# Shaping a nanobody against a BolA family protein

The target was a BolA/IbaG family iron-sulfur metabolism protein from Sphingomonadales. Its binding site was mostly helical, with small glycines and alanines that left the backbone accessible, bordered by a histidine and several charged side chains.

Target sequence: MTVAQEMETLLKGAFAPSKLEIINDSAKHSGHSGDDGSGESHFTIVIESEHFSGVSRLNRQRKINGALGDIPGQRVHALAIKASAPDE

Starting nanobody: EVQLVESGGGVVQPGGSLRLSCAASGFTISTYLLYWYRQAAGIERELIASINDFGDTFYVDSVKGRFTISRDNSENTMYLQMNSLRAEDTGLYYCASRDLSLDGPGRPRRYWGQGTLVTVSS

All structures and outcomes here came from computer modelling, and none was checked by experiment. Residues are numbered sequentially along each chain, without an antibody numbering scheme.

At the start, the binder's L33 in CDR1 rested on target A14, and framework L47 on target T9. CDR2 hydrogen-bonded to the target's H51 and the backbone of G13 and A14, while CDR3 reached target F15, N59, G66 and A67. Each variant made paired swaps in the working design, the best one so far, so its outcome belonged to the pair.

## CDR1 and CDR2 along the target's first helix

The first variant combined L33->V in CDR1 with D103->N in CDR3, and predicted binding was about the same. The smaller valine still reached target A14, and position 103 had no steady contact either way. CDR3 gained contacts with target R62 and G69 to no clear benefit, so the starting nanobody remained the working design.

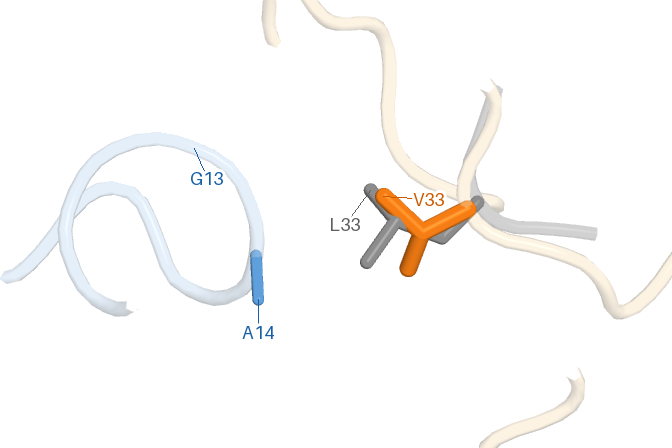
L33->V beside target G13 and A14, with the old side chain in gray, the new one in orange and target residues in blue. Each close-up shows one of several predicted models, with close polar atoms joined by dashes; some don't hold up in repeat predictions, and the text doesn't count them.

With F58->H in CDR2 and G106->E in CDR3, the nanobody was predicted to bind better. Histidine kept the phenylalanine's packing against target K12 and G13, though not T9. E106 grazed target R62, where glycine had made no steady contact, so attraction between opposite charges may have helped. Both swaps were kept.

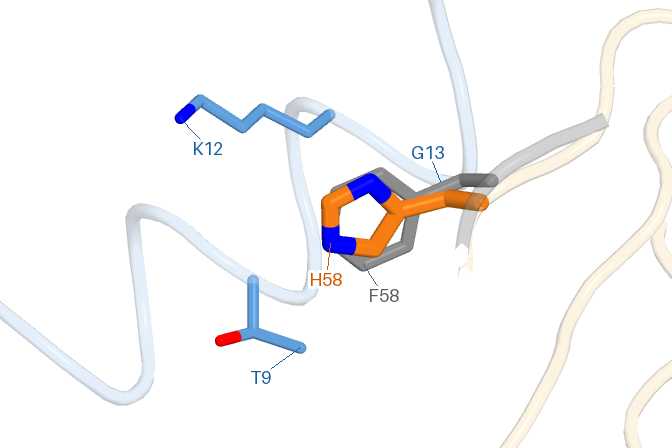
F58->H next to target T9, K12 and G13.

H58->E in CDR2 and S101->D in CDR3 gave a variant predicted to bind far worse. H58 had lain against target K12 and G13, and S101 had brushed target K63. The variant could not be placed reliably on the target, leaving no new contacts to interpret.

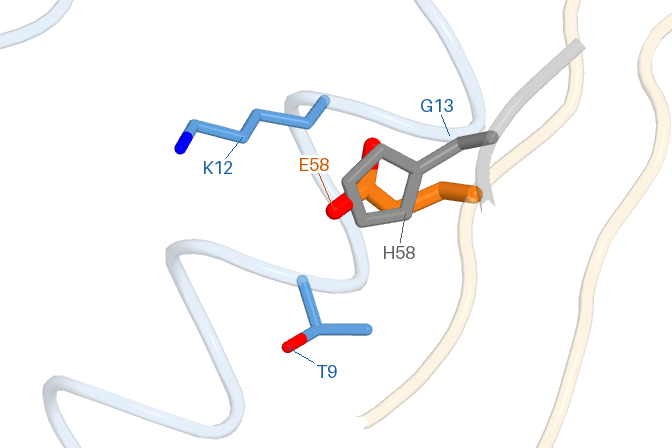
H58->E shown with target T9, K12 and G13.

## Around the target's H51 and K63

Next came F54->K in CDR2 and L102->V in CDR3, and predicted binding was far worse. Lysine lay against target H51 as phenylalanine had. Valine still met target N59 and K63, but backbone hydrogen bonds from binder 102 to target R62 and from binder L100 to target K63 disappeared. The loop may have settled less favorably against the helix.

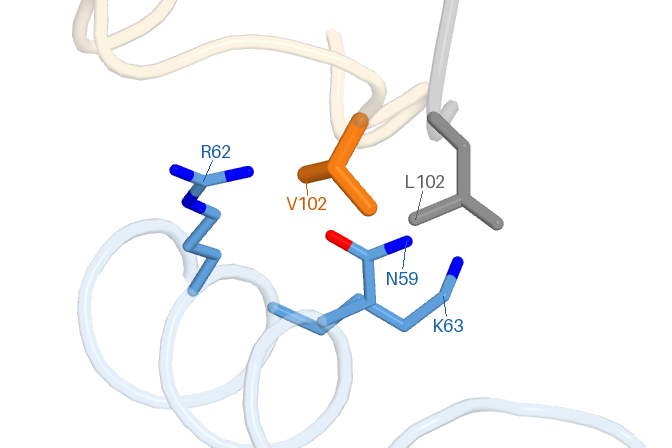
L102->V among target N59, R62 and K63.

The CDR3 pair S101->M and P105->D was predicted to bind worse. Like their predecessors, the new residues only skimmed target K63 and R62, respectively, while binder L102 lost its packing against N59 and K63. The cost may therefore have fallen on a neighbor.

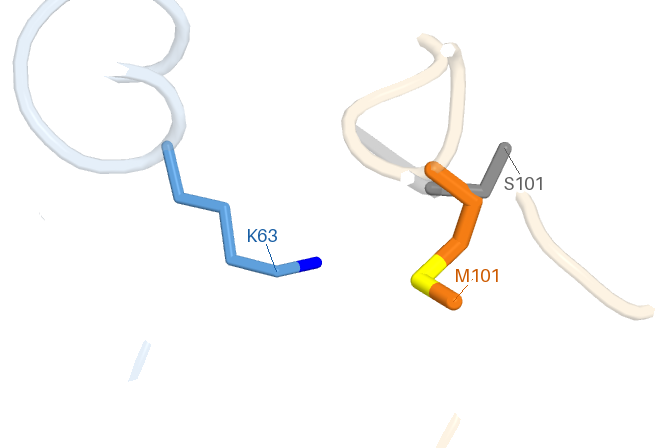
S101->M near target K63.

F54->L in CDR2 with L100->I in CDR3 also made predicted binding worse. Leucine retained the contact with target H51. Isoleucine kept target G66 and A67 and added F15, but position 100 lost its backbone hydrogen bond to K63. Branching closer to the backbone may have disturbed that bond.

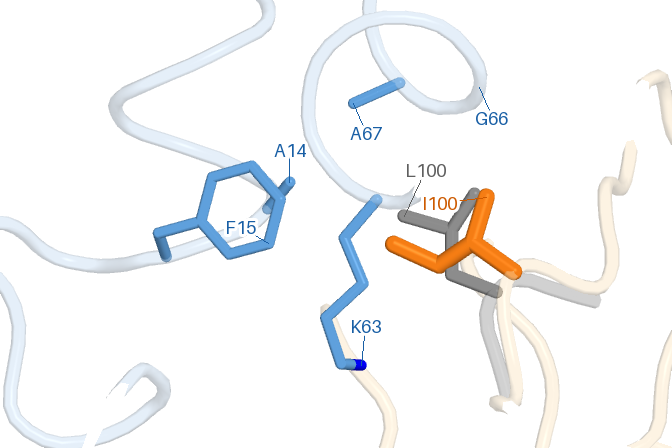
L100->I with target A14, F15, K63, G66 and A67.

A variant carrying S101->E and E106->D in CDR3 was predicted to bind worse. E101 turned a light touch on target K63 into a salt bridge, but the shorter D106 no longer reached target R62. The binder also lost L100's hydrogen bond to K63 and L102's packing on N59 and K63. The new charge pair apparently could not repay those losses.

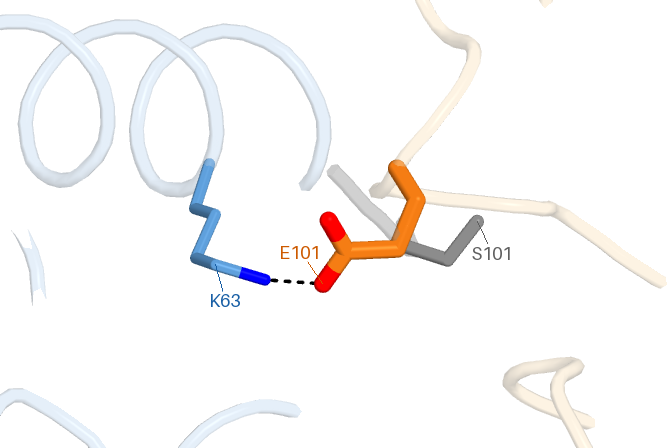
S101->E beside target K63.

Swapping D56->E in CDR2 and D103->N in CDR3 led to better predicted binding. Glutamate preserved the aspartate's contact with target A16 and hydrogen bond to H51, and its longer chain also packed against H51. That fit may have outweighed its closeness to the like-charged target E50. Position 103 still had no steady contact, and both swaps entered the working design.

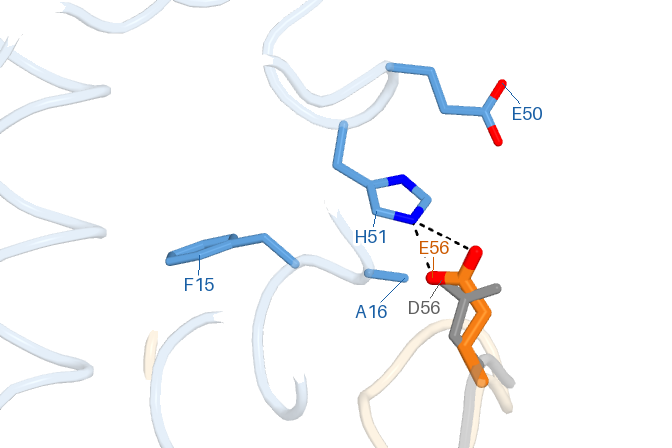
D56->E with target F15, A16, E50 and H51.

## The target's G66 patch and the flanking contacts

S30->R in CDR1 and R98->I in CDR3 produced a design predicted to bind better. Position 30 had no lasting contact before or after. R98 had only grazed target G66, A67 and G69, whereas isoleucine settled on G66, where the absence of a side chain lets a nonpolar group approach closely. Binder L102 also reached target V55, E106 packed against target R62, and R110 hydrogen-bonded to the backbone of target A67. Both swaps were carried forward.

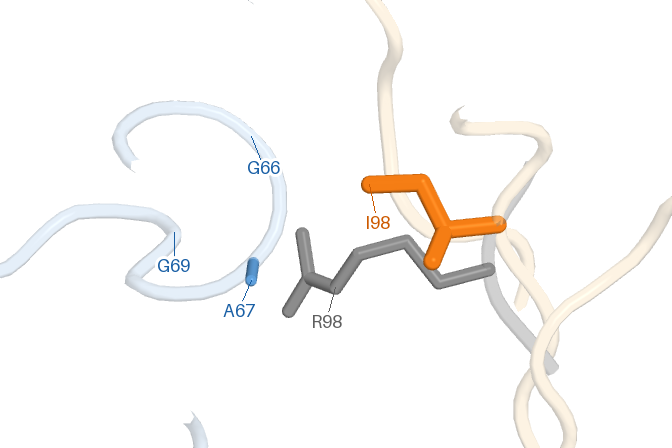
R98->I over target G66, A67 and G69.

After F54->I and E56->Y in CDR2, the nanobody was predicted to bind far worse. Both old residues had packed against target H51. Isoleucine hardly reached it, and tyrosine kept only target A16, giving up the hydrogen bond to H51. Binder N52 also lost its bond to the backbone of target A14, suggesting a wider loosening of CDR2.

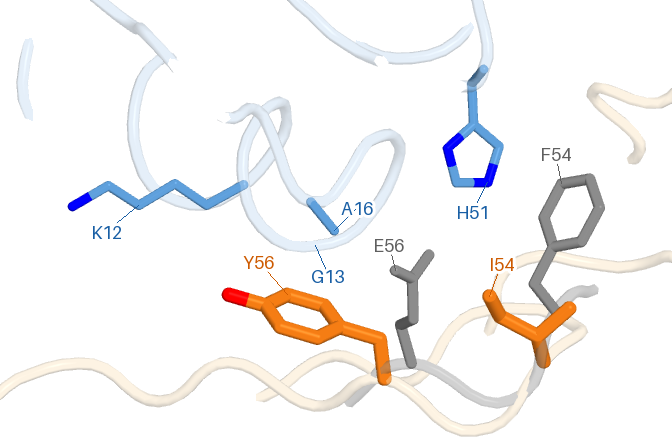
E56->Y and F54->I with target K12, G13, A16 and H51.

The CDR3 swaps S101->R and R110->T made predicted binding far worse. Position 101 lost its light touch on target K63, and threonine did not replace R110's bond to the backbone of target A67. Binder L102 came away from target V55, N59 and K63, echoing the losses that accompanied M101 and E101.

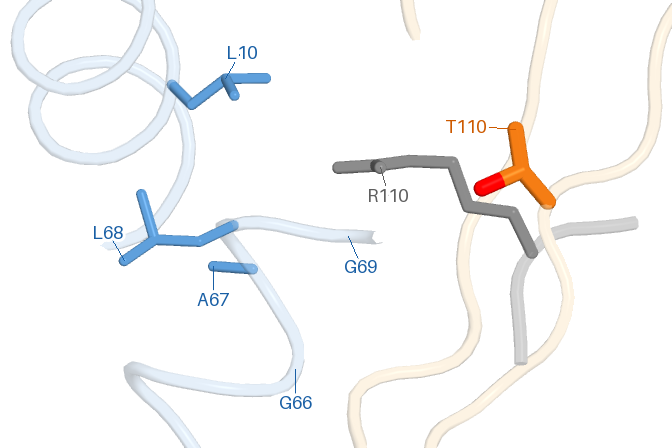
R110->T with target L10, G66, A67, L68 and G69.

L102->P with N103->D, both in CDR3, was predicted to bind worse. Leucine had covered target V55, N59 and K63, while proline merely brushed K63. Position 103 had no steady contact in either form. Proline restricts the backbone and lacks an amide hydrogen, which may have suited this stretch poorly.

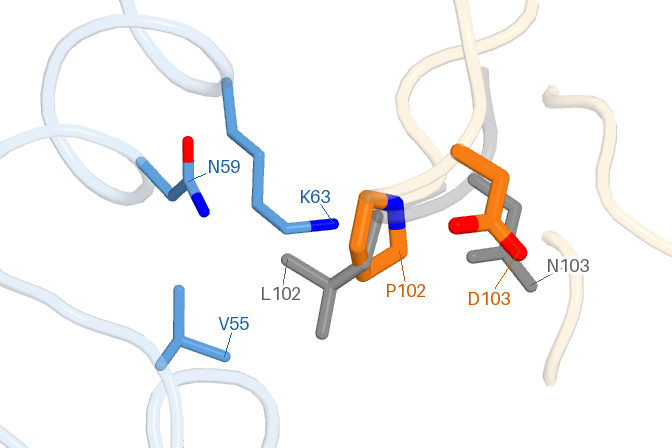
L102->P and N103->D near target V55, N59 and K63.

For I98->P and E106->Q in CDR3, the prediction was far worse binding. Packing against target G66 dwindled to a graze, and neutral glutamine lost the glutamate's contact with target R62. Binder L100 also let go of target K63 and G66. New contacts from binder L33 and Y35 to target A67 apparently did not compensate.

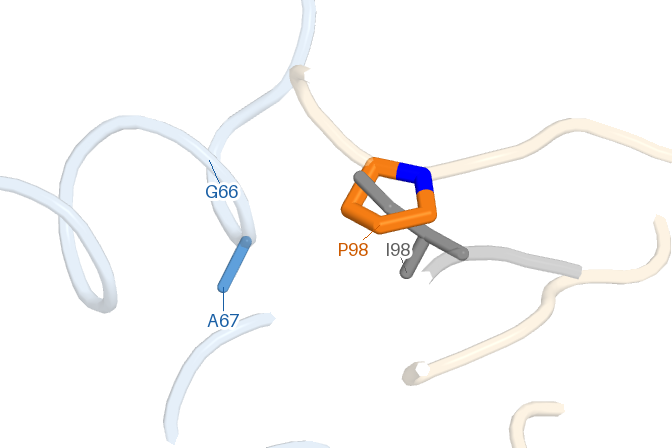
I98->P beside target G66 and A67.

## CDR2 at target H51 and the CDR3 tip at target R62

The CDR2 variant with F54->Y and E56->N was predicted to bind worse. Tyrosine maintained the packing against target H51, but asparagine held only target A16, losing both packing and a hydrogen bond to H51. Binder L102 also slipped off target N59 and K63. As with Y56, a neutral residue seemed a poor substitute for glutamate.

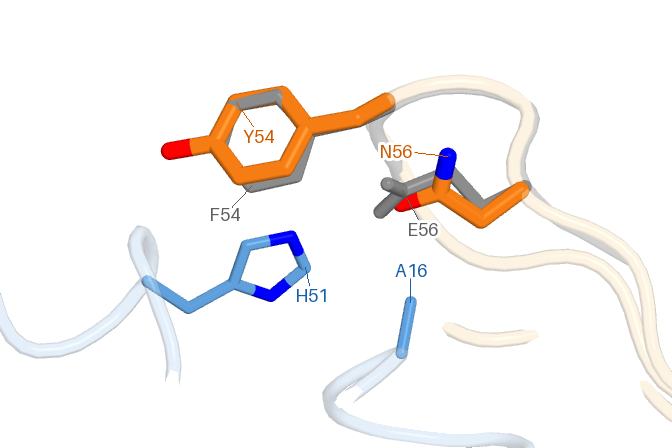
E56->N and F54->Y next to target A16 and H51.

Pairing F54->K in CDR2 with L102->T in CDR3 gave better predicted binding. Lysine kept the contact with target H51, and binder N52 gained a hydrogen bond to it. Threonine traded leucine's packing for a backbone hydrogen bond to target K63. Binder N103 now packed against target N59 and bonded to K63, although E106 lost its packing on R62.

Both swaps were kept. F54->K had also appeared in the far worse variant with V102, which suggests that the residue at 102 mattered, though the working design had changed in between.

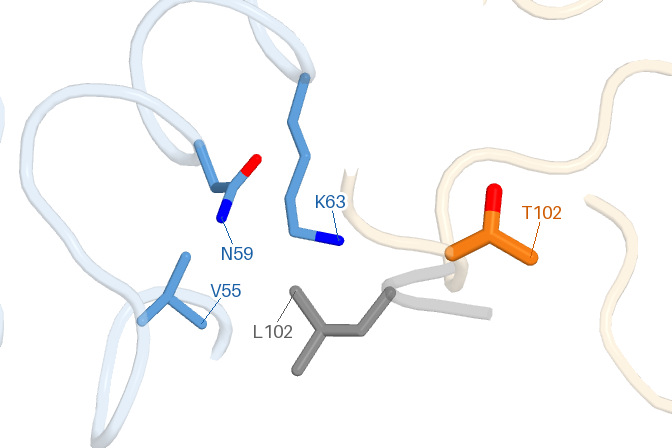
L102->T with target V55, N59 and K63.

G104->L and R110->K in CDR3 left predicted binding essentially unchanged. Position 104 moved its backbone hydrogen bond from target N59 to R62 and added packing on R62 and K63. Lysine lost arginine's bonds to the backbone of target G66 and A67, and binder T102 and N103 lost theirs to K63. Gains and losses may have cancelled, and neither swap was adopted.

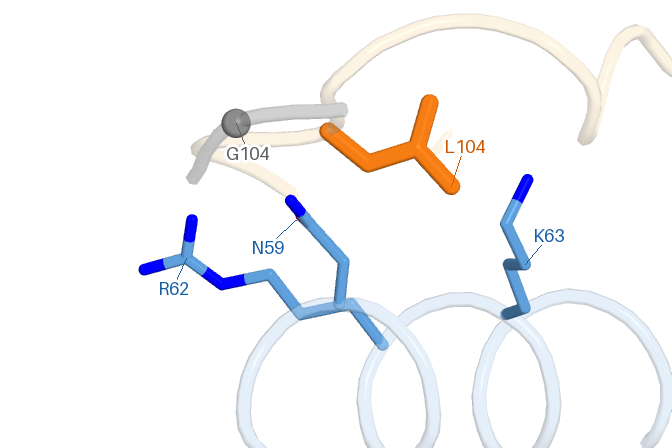
G104->L among target N59, R62 and K63.

With P105->A and P108->Q in CDR3, the design was predicted to bind far worse. Alanine only skimmed target R62, where proline had packed, while glutamine made fuller contact with target G66 than P108 had. Binder N52, H58 and L100 lost contacts with target H51, G13 and F15, respectively. One or both prolines may have held a loop shape that supported the wider interface.

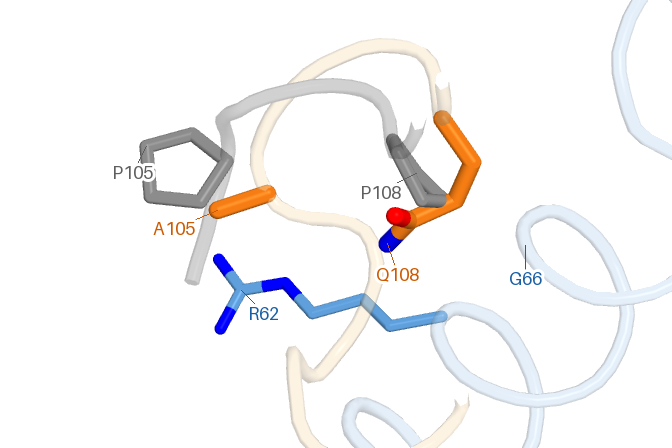
P108->Q and P105->A near target R62 and G66, with the old binder laid onto the new pose.

K54->F and E56->D in CDR2 resulted in far worse predicted binding. Phenylalanine lay against target H51 as lysine had, but the shorter aspartate kept only target A16 and lost the hydrogen bond to H51. D56 had made that bond in an earlier design, so the reach needed here probably depended on the rest of the binder.

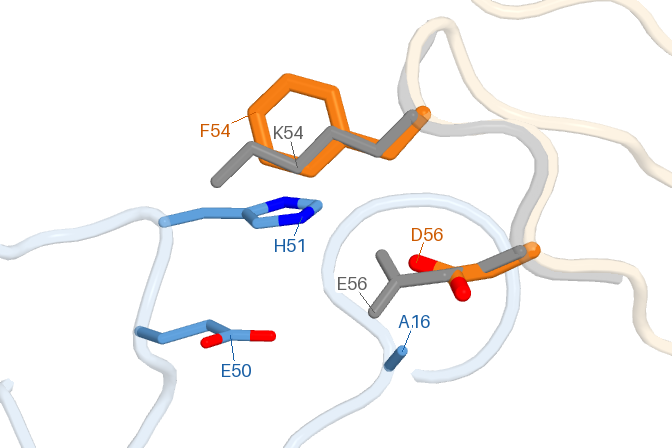
E56->D and K54->F with target A16, E50 and H51.

The variant with D53->E in CDR2 and R110->K in CDR3 was predicted to bind better. Aspartate had only brushed target H51, whereas the longer glutamate hydrogen-bonded to it. K110 again gave up the bonds to target G66 and A67, and binder G104 gained a backbone bond to target R62. The new bonds plausibly outweighed the lost ones, and both swaps were kept.

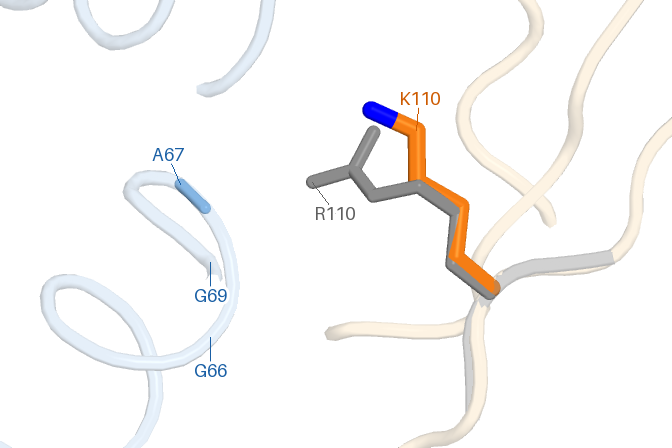
R110->K near target G66, A67 and G69.

## The whole interface

That last variant was the best overall and was predicted to bind far better than the start, with a confidently modelled interface. It carried S30->R, D53->E, F54->K, D56->E, F58->H, R98->I, L102->T, D103->N, G106->E and R110->K.

Final nanobody: EVQLVESGGGVVQPGGSLRLSCAASGFTIRTYLLYWYRQAAGIERELIASINEKGETHYVDSVKGRFTISRDNSENTMYLQMNSLRAEDTGLYYCASIDLSTNGPERPRKYWGQGTLVTVSS

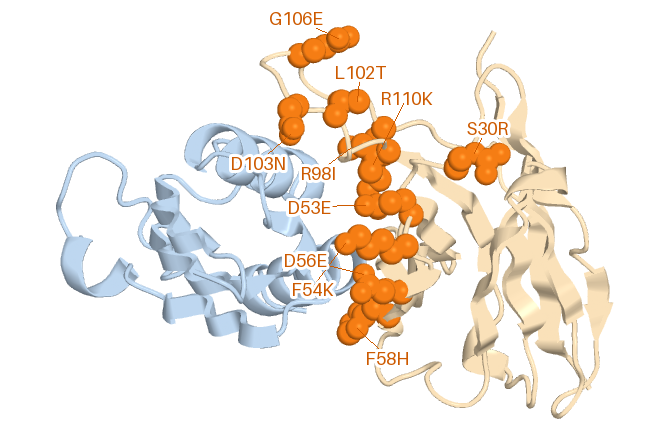
The final complex, with the target in pale blue, the binder in pale orange and side chains that differ from the start as orange spheres.

Around target H51, the predictions favored hydrogen bonds from binder N52, E53 and E56, with the longer glutamate preferred to aspartate. Lysine or phenylalanine at 54 could supply the packing. Along the target's first helix, binder L33, L47 and H58 provided nonpolar and ring surfaces to lie against small residues.

From target N59 to G69, the predictions favored a CDR3 that bonded largely through its backbone. That arrangement used leucine at 100, small polar residues from 101 to 103 and proline at 105, with isoleucine retained at 98 and proline at 108.

Because swaps came in pairs, the warnings are inferences. The predictions disfavored variants that replaced binder S101, put a neutral residue at 56 or an acid at 58, introduced proline at 98 or 102, or removed both CDR3 prolines. They generally favored added contacts when the hydrogen bonds around target H51 and K63 survived alongside them.